Client: The target is a helix-hairpin-helix domain-containing protein from Selenomonadaceae, and the binder is a nanobody of 114 residues.

Target sequence: IRNHIINFVSRDAMNIKGIGEQNIKALIEAGYIKDIADIFVLKNHRDELIEKGIIGKEKNTDKVLAVIEESKNNEPQRLLTGFGISGIGKAAARELILHFGSIDALAEADLEAITEVRDIGEISSRAIYDYFRDKVNIDIINRLKAQGVNMVLEDTGIVSDILAGKTVVVTGTLPTLSRNDAKSLIEANGGKAAGSVSRKTDYVLAGEAAGSKLTKAQELGIPVIDEAEFLKMIGQ

Starting binder sequence: QVQLVESGGGLVQAEGSLRLSCLVSGDSLSRYVAGWYRQAPGKQREFVARIYRAGNTYYADSVRGRFTISKDNSKKTLYLQMGSLQPEDTAVYYCRLWSYGSYWGQGTQVTVSS

In silico complex, binder last:
């Protein structure tokens, strides 16, 4: 039970930061969580969690609860990784979700259909098939669904012309977006993602440890924006 | 390099039909989730339909029941059968393939006259 919850919050799964092994142990011992679905109802115990200091004081507890809420919008391959099915890591989960489109479609798939998925062998296919025929697992999935956890691979990219004619350079480490995610969002909104800063650059999207590209933007008078401002600019 | 070329657009009367095609070169269509998007003048590009690698489909509410997405992996072609067309369906239609990254076509114009 504890290891399943640790896997669920891990970086490769739901990436719920701020809840470590000691927090999970305390939450289980205090009776707040028995399974991964219980994570999404921790918000109902906010004042008790703060009083007992299980996650931390008020500010830190609210940060963690907010991260939990945001994780409901994760791509479903992250959720699938979080289920901890034997042999089904990040790469396998991605292939399964690209193939079936949703947790529900995967759950309804017969063994032969699962075995057809790229890089999924017979042992892993049976593990997946059996996982979704176990009443305990189905109950957890239904409770996750009731809490609004996303289970469908949707196009979450914004397709607009807000950045039409604009060239954007990404530099440094962004708080939530990978460099490739940022590039995809720039292009989805009509912009051009460039690798170097020039006088033709319209914005520099800068994260932590931004190097010479940030310095060059400042020298050339090019607007520098952070991730929050970028997301607001494209309506996310 | 993956390239997508749309065709089949044109001018059509209201209540008419069109079939759009998207020819994929440079890779196998079967490796991707595939979809259609459209952009009307002065508006944001919007989702129309997608087909997952397993063949199951998903539609925007505005087109459900009127449009059908399909694909032929052997011909490397994605299709959009559009029926009961209305003037508000007028747009440039784009095909898209995605898995980790994303590829877009150049678009084909569909114009529905009243």

Client: Where does the binder sit, and how far can I trust what you say about it?

Consultant: Residues are numbered sequentially along each chain, so these are not standard antibody numbers. Most of the starting interface comes from CDR2. Binder Y52 lies against target F100, G101 and L153, and its side chain hydrogen-bonds to the backbone of L153. Binder R53 forms a salt bridge with target E95 and packs on L98 and H99, while A54 pairs backbone to backbone with H99. The side chain of N56 bonds to the backbone of F100. In CDR1, V33 rests on L98. Binder R96 in CDR3 forms a salt bridge with target D155, which also bonds to Y37 in the framework. So the site combines a greasy helix patch around L98 and F100 with an acidic loop around E154 and D155.

As for trust, the structures and the effects alike are computed, by comparing how a structure prediction model rates each interface, and nothing here is measured. Whether any of these designs really binds is unknown.

Client: Step one is a pair, Y58->W in CDR2 and Y100->E in CDR3. What do those tyrosines do beforehand, and what does the pair do?

Consultant: Both are peripheral: Y58 grazes target E154, and Y100 grazes target R94. Together the mutations are predicted to be beneficial, so both carry forward into the incumbent. W58 now packs on V152, a good match for a large, greasy ring. E100 still makes only slight contact with R94, though its negative charge suits that neighbor. The whole pose also shifts, so the gain can't be divided between the two.

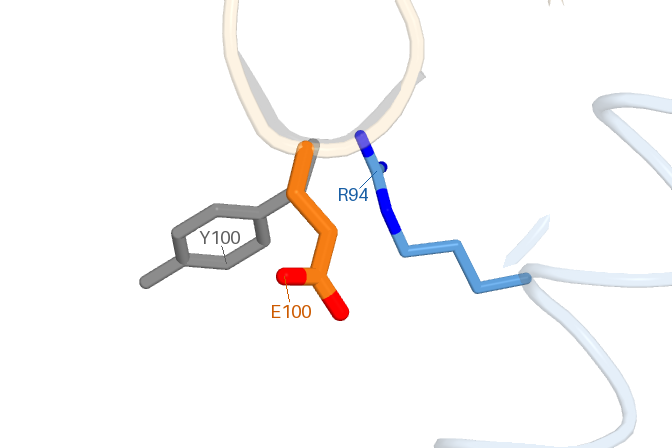
With the old side chain in gray, the new one in orange and the target in blue, this close-up shows Y100->E beside target R94, the old binder laid onto the new pose. In every panel, a dashed line is a polar contact in that particular model; the text follows the consensus of the predictions, so the two can differ.

Client: Next, V33->H in CDR1 with R50->Y in CDR2. V33 sits on target L98. What about R50?

Consultant: The side chain of R50 hydrogen-bonds to the backbone of L153 and lies against E154. With both mutations, predicted binding is sharply reduced, and the model no longer settles on a placement for the binder. The incumbent stays as it is. Without a reliable pose there are no new contacts to read. The likely reason is that the pair gives up a greasy side chain facing a leucine and a positive charge facing an acidic loop, but the step doesn't show which loss matters more.

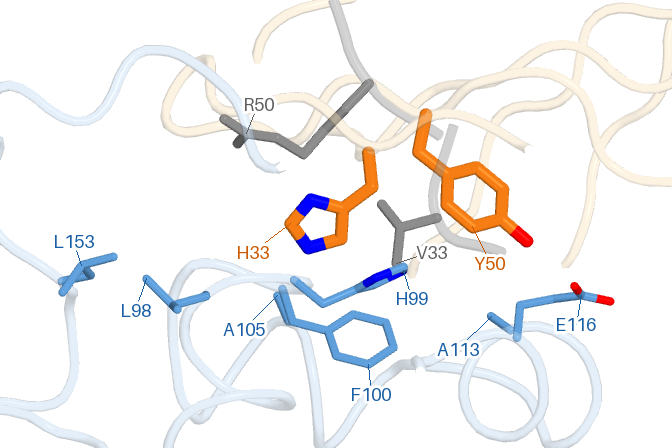
Close-up of V33->H and R50->Y, with target residues L98, H99, F100, A105, A113, E116 and L153.

Client: Now CDR3: W98->Y with S99->G. What is there to lose?

Consultant: W98 makes light contact with target L153 and D155, and the backbone of S99 hydrogen-bonds to R94. Predicted affinity is lower for the double mutant, plainly but not drastically, and the incumbent is kept. The odd part is that the contacts look respectable. Y98 packs on L98 and L153, G99 keeps its backbone bond to R94, E100 gains a salt bridge with R118, and W104 in the framework reaches D161. The contacts don't explain the drop, and it can't be assigned to either mutation.

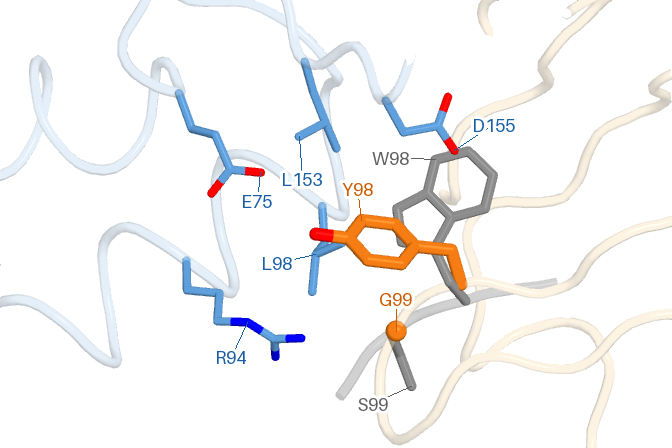
Close-up of W98->Y and S99->G, with target residues E75, R94, L98, L153 and D155.

Client: Then a very small change, Y52->F in CDR2. It removes just a hydroxyl. Does that register?

Consultant: Recall that Y52 packs on F100, G101 and L153 and also bonds to the backbone of L153. Phenylalanine keeps the ring but can't make that hydrogen bond. The mutation is computed to be strongly unfavorable, with no dependable pose left, so Y52 stays. Since this is a single mutation, the effect belongs to position 52, and the missing hydroxyl is the natural suspect.

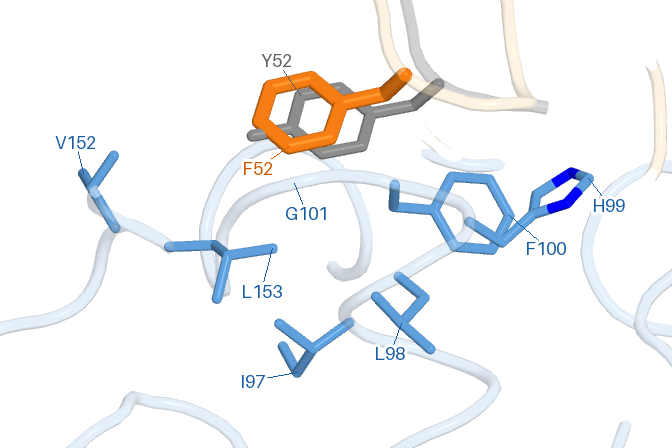
Close-up of Y52->F, with target residues I97, L98, H99, F100, G101, V152 and L153.

Client: What about the reverse, keeping polarity but dropping the ring? Y52->N, together with S99->T.

Consultant: Asparagine can still hydrogen-bond, but it is much smaller and offers no aromatic face to F100. At position 99, the backbone bond to R94 is what is at stake. The pair is predicted to be highly deleterious: again the binder loses its defined placement, and the incumbent is unchanged. Loss of the ring at 52 is a likely contributor, though S99->T was never tried alone and its share is unknown.

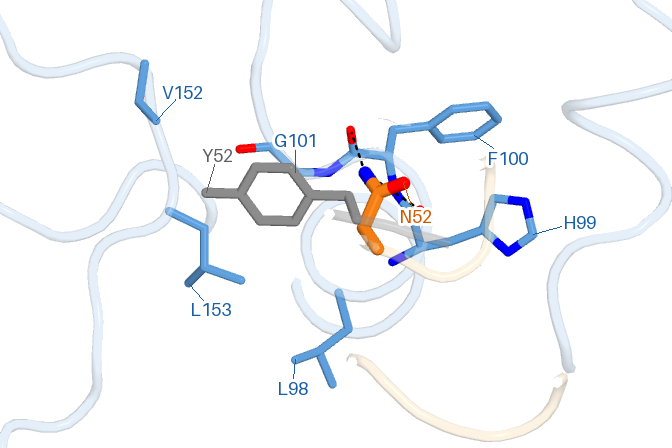
Close-up of Y52->N, with target residues L98, H99, F100, G101, V152 and L153.

Client: A54->D, also in CDR2, is a single mutation. What is the alanine doing?

Consultant: It is tucked against target H99 and F100, and its backbone pairs with that of H99. Predicted binding falls steeply with aspartate, no trustworthy pose remains, and A54 is retained. A likely reason is that aspartate brings bulk and a negative charge to a spot where a small, uncharged side chain lies against an aromatic ring.

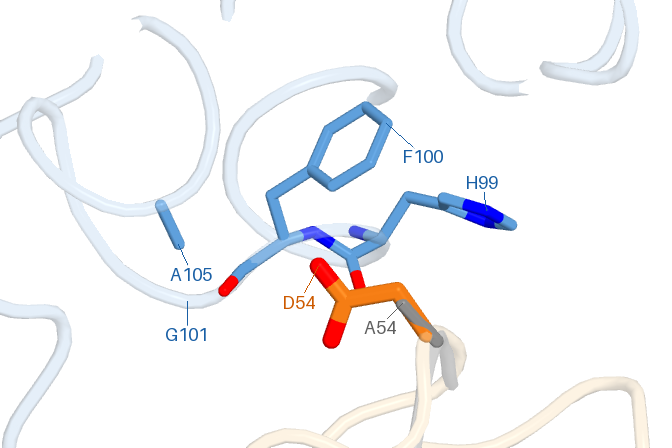
Close-up of A54->D laid onto the earlier design's pose, with target residues H99, F100, G101 and A105.

Client: Step seven returns to two familiar positions, with V33->Y and Y52->I. Could a tyrosine at 33 make up for losing the one at 52?

Consultant: Not according to the prediction. V33 covers L98, and Y52 supplies both the ring and the bond to L153. Changing both is computed to be very unfavorable, and the complex is no longer confidently placed. The incumbent stands. Isoleucine is greasy, but it has neither an aromatic ring nor a polar group, which probably hurts at 52. What tyrosine does at 33 can't be separated here.

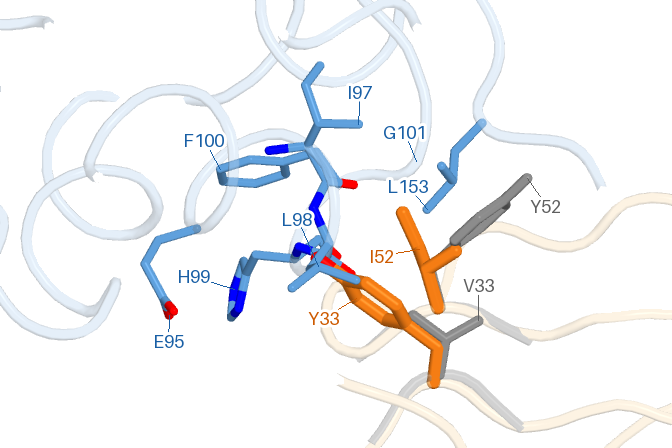
Close-up of V33->Y and Y52->I laid onto the earlier design's pose, with target residues E95, I97, L98, H99, F100, G101 and L153.

Client: Then V33->Y again, this time with S99->Y and with Y52 left alone.

Consultant: So V33's contact with L98 and S99's backbone bond to R94 are both in play. Predicted affinity is much lower, the pose is lost once more, and neither mutation is adopted. Two bulky rings replace two small side chains, so crowding is a fair guess, but the step can't say which ring is at fault.

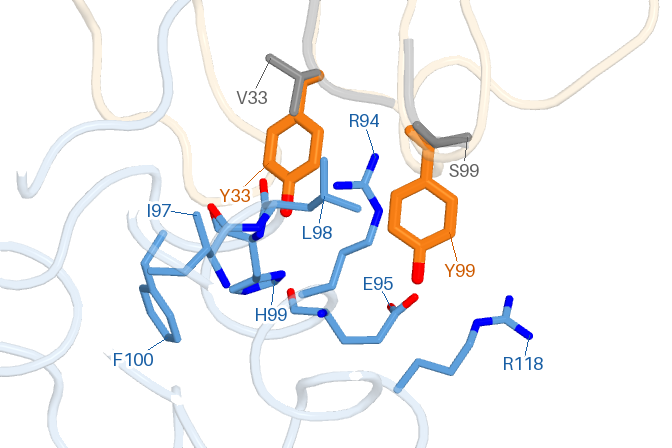
Close-up of V33->Y and S99->Y laid onto the earlier design's pose, with target residues R94, E95, I97, L98, H99, F100 and R118.

Client: W98->D, on its own. You said W98 makes only light contact with L153 and D155.

Consultant: Light contact doesn't mean it is dispensable. The mutation is predicted to be severely deleterious, with no reliable arrangement left, and W98 stays. Aspartate swaps a large aromatic surface for a negative charge next to target D155, which is also negative, so repulsion is a plausible cause.

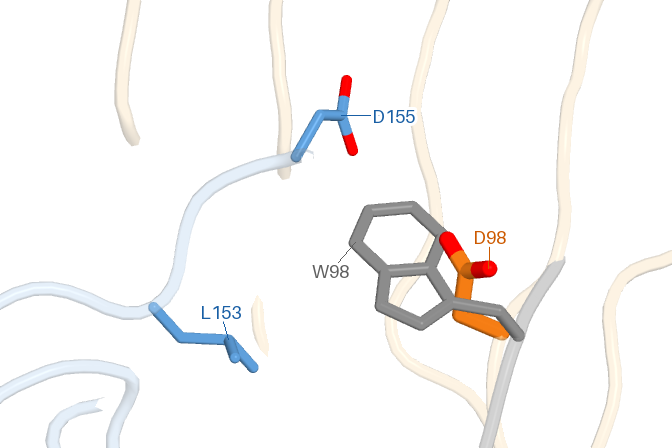
Close-up of W98->D laid onto the earlier design's pose, with target residues L153 and D155.

Client: Now a CDR2 pair, R53->E with A54->G. The arginine has a salt bridge with target E95, doesn't it?

Consultant: It does, along with a side-chain hydrogen bond to the E95 backbone and packing on L98 and H99. A54 still pairs with H99 and touches F100. Predicted binding is greatly improved, and both mutations join the incumbent.

On charge alone that is a surprise, because E53 now sits near E95 with the same charge. In return, E53 pairs backbone to backbone with L98, and G54 keeps the pairing with H99. Elsewhere, E100 forms a salt bridge with R94, while V33 loses its contact with L98. The pose shifts too. The added backbone pairing and the new salt bridge may outweigh what is lost, but the credit belongs to the pair.

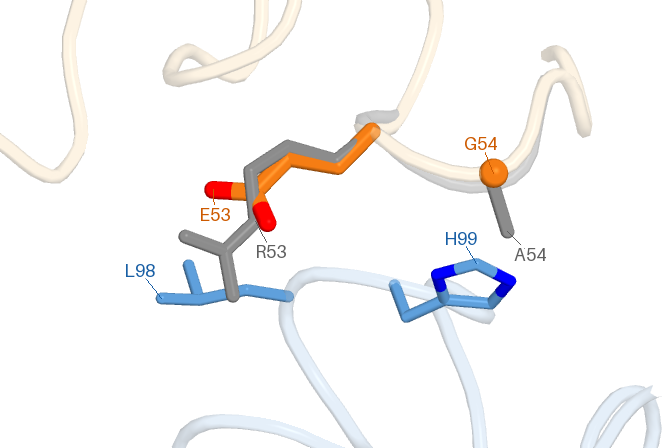
Close-up of R53->E and A54->G, the old binder laid onto the new pose, with target residues L98 and H99.

Client: Next is S99->Y alone, on this new incumbent. The same mutation appeared earlier alongside V33->Y.

Consultant: Yes, but in a different background. Here S99 bonds to R94 through its backbone and packs on L98. By itself, S99->Y is predicted to be beneficial, and it becomes part of the incumbent. Y99 spreads over Q77, R94, L98 and L153, and its side chain now bonds to the R94 backbone. E53 gains a hydrogen bond to H99 and is no longer close to E95, although R50 gives up a salt bridge with D155. The broad aromatic surface with a polar end probably suits this mixed patch. The earlier failure therefore doesn't rule out tyrosine at 99; it may reflect V33->Y, the older background, or both.

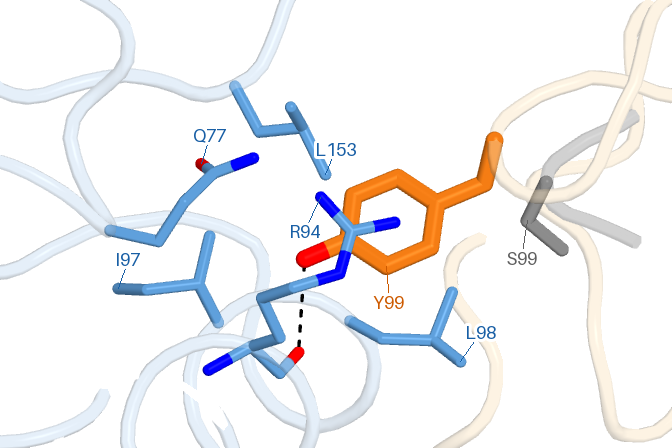
Close-up of S99->Y, with target residues Q77, R94, I97, L98 and L153.

Client: Step twelve pairs Y32->E in CDR1 with E53->Y in CDR2.

Consultant: Y32 merely brushes L98. E53 has its backbone pairing with L98, packing on the same residue and the bond to H99. The pair is computed to be unfavorable, to a moderate degree, and is not kept. E32 has no steady contact with the target. Y53 keeps the backbone pairing and packs on L98 and H99, but the bond to H99 is gone. R50 and N56 also lose their bonds to the backbones of L153 and F100, and Y99 slips off Q77. Those lost hydrogen bonds fit the drop, though either mutation could be behind them.

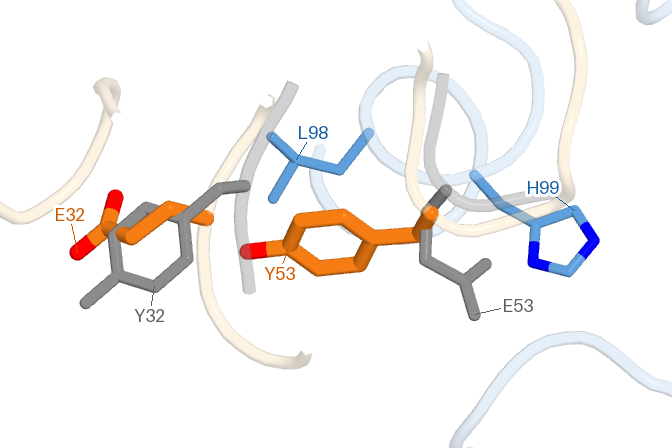
Close-up of Y32->E and E53->Y, with target residues L98 and H99.

Client: E53->Y again, now with N56->I. N56 bonds to the F100 backbone, so does a greasy replacement suit that phenylalanine?

Consultant: It does find it: I56 packs on F100. Even so, predicted affinity is lower, and the incumbent holds. Isoleucine's side chain can't replace the hydrogen bond, and Y53 again lacks the one to H99. Y99 gains a bond to E75 but loses its bond to the R94 backbone and its packing on Q77. The likely reason is that greasy contact doesn't repay the lost polar ones, with the blame shared between the two mutations.

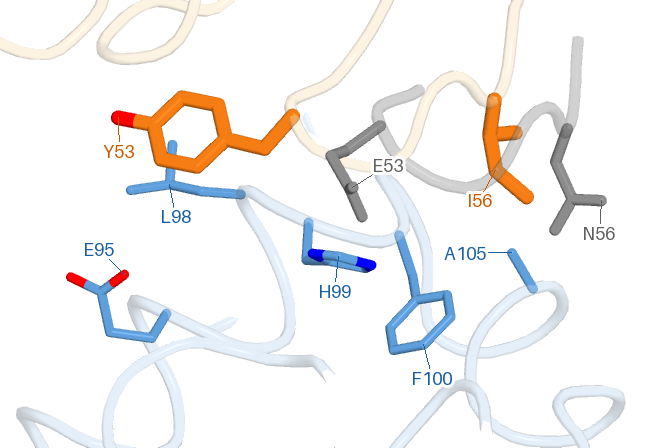
Close-up of E53->Y and N56->I, with target residues E95, L98, H99, F100 and A105.

Client: R31->K with E53->K. Lysine at 53 could pair with E95 as the original arginine did.

Consultant: And so it does in the model: K53 forms that salt bridge and keeps its backbone pairing with L98. R31, for its part, starts out near R118, a like charge, and K31 has no steady contact. R50 regains its salt bridge with D155. Yet predicted binding is reduced, and E53 and R31 remain. Y99 loses its packing on Q77 and its bond to the R94 backbone, and the bond from position 53 to H99 disappears. Those losses may outweigh the new charge pairs, but the step doesn't isolate either lysine.

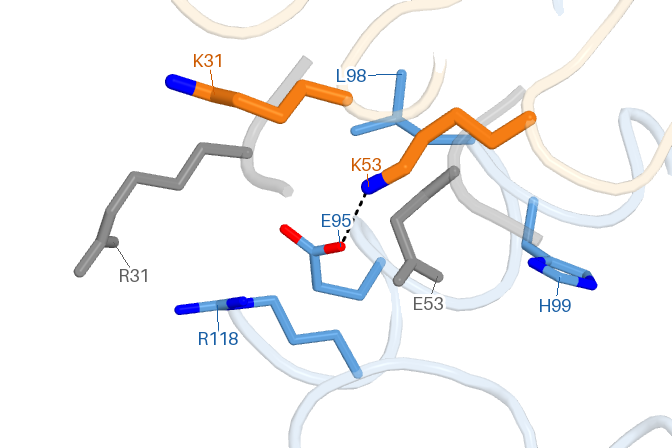
Close-up of R31->K and E53->K, with target residues E95, L98, H99 and R118.

Client: Back to Y52, with Y52->H. Histidine has a ring and can hydrogen-bond.

Consultant: On paper it offers both features, and Y52 still has the same partners: F100, G101 and L153. But the mutation is predicted to be strongly deleterious, and the binder has no settled position. Y52 stays. Histidine's ring is smaller and more polar, so it probably fills the greasy pocket less well and may not reach the same bond.

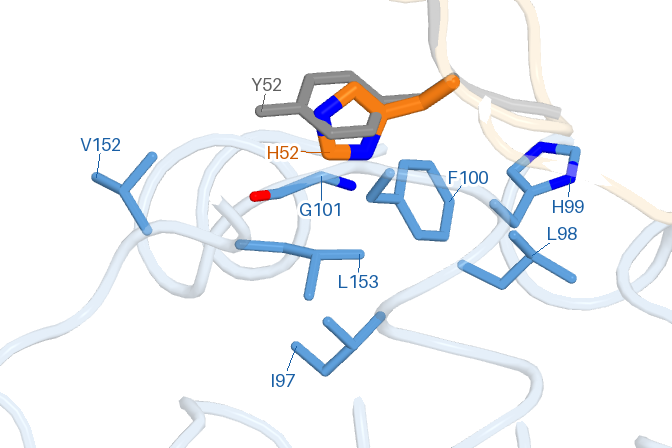
Close-up of Y52->H laid onto the earlier design's pose, with target residues I97, L98, H99, F100, G101, V152 and L153.

Client: And Y52->W, which goes larger instead?

Consultant: Tryptophan is aromatic and can also donate a hydrogen bond, but its shape differs from the tyrosine that contacts F100, G101 and L153. Predicted affinity drops severely, again with no dependable pose, so the incumbent keeps Y52. The bulkier double ring probably doesn't fit where tyrosine does.

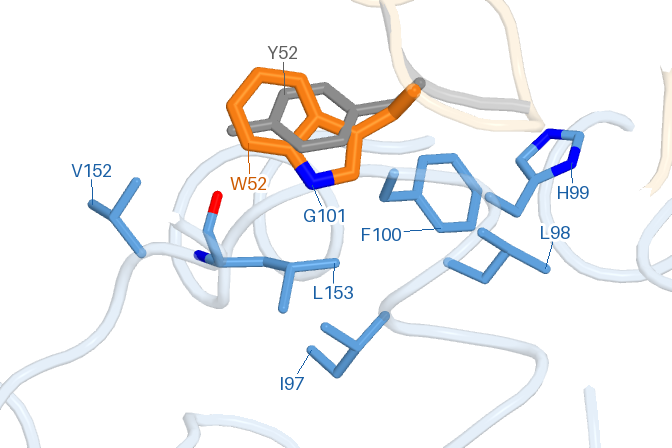
Close-up of Y52->W laid onto the earlier design's pose, with target residues I97, L98, H99, F100, G101, V152 and L153.

Client: So which design is the overall best?

Consultant: The incumbent from the S99->Y step. It differs from the start by R53->E, A54->G, Y58->W, S99->Y and Y100->E, and its predicted binding is far better than the starting design's.

Final binder sequence: QVQLVESGGGLVQAEGSLRLSCLVSGDSLSRYVAGWYRQAPGKQREFVARIYEGGNTWYADSVRGRFTISKDNSKKTLYLQMGSLQPEDTAVYYCRLWYEGSYWGQGTQVTVSS

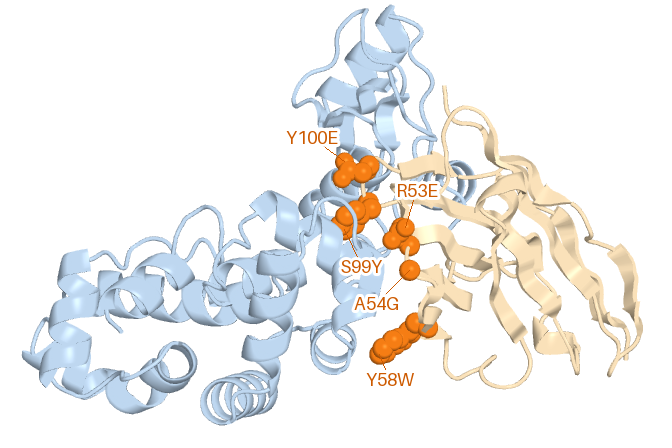
The whole final complex, with the target in pale blue, the binder in pale orange and the side chains that differ from the start as orange spheres.

Client: What does this target want from a binder, then?

Consultant: The predictions favor tyrosine at 52 above all. Phenylalanine, histidine and tryptophan each fail there alone, and asparagine and isoleucine fail in pairs, so this spot seems to need both the ring and its hydroxyl, against F100 and L153. Position 54 should stay small: alanine and glycine are both accommodated, while aspartate is not.

At 53, glutamate is the best choice seen, but it arrived with glycine 54, and tyrosine and lysine were tested only alongside other mutations. The lesson is that a salt bridge to E95 doesn't guarantee a gain. Asparagine at 56 is worth keeping for its bond to the F100 backbone, though isoleucine was tried only in company.

In CDR3, a broad aromatic with a polar end suits 99, at least with valine kept at 33. Tryptophan fits 98, where a negative charge should be avoided beside D155. Arginines at 50 and 96 face the acidic E154 and D155; 96 was never varied, and 50 only together with 33. Tryptophan at 58, against V152, and glutamate at 100, paired with R94, are favored as a pair. Finally, valine at 33 is the cautious choice, since every step that replaced it failed, though always with a second mutation.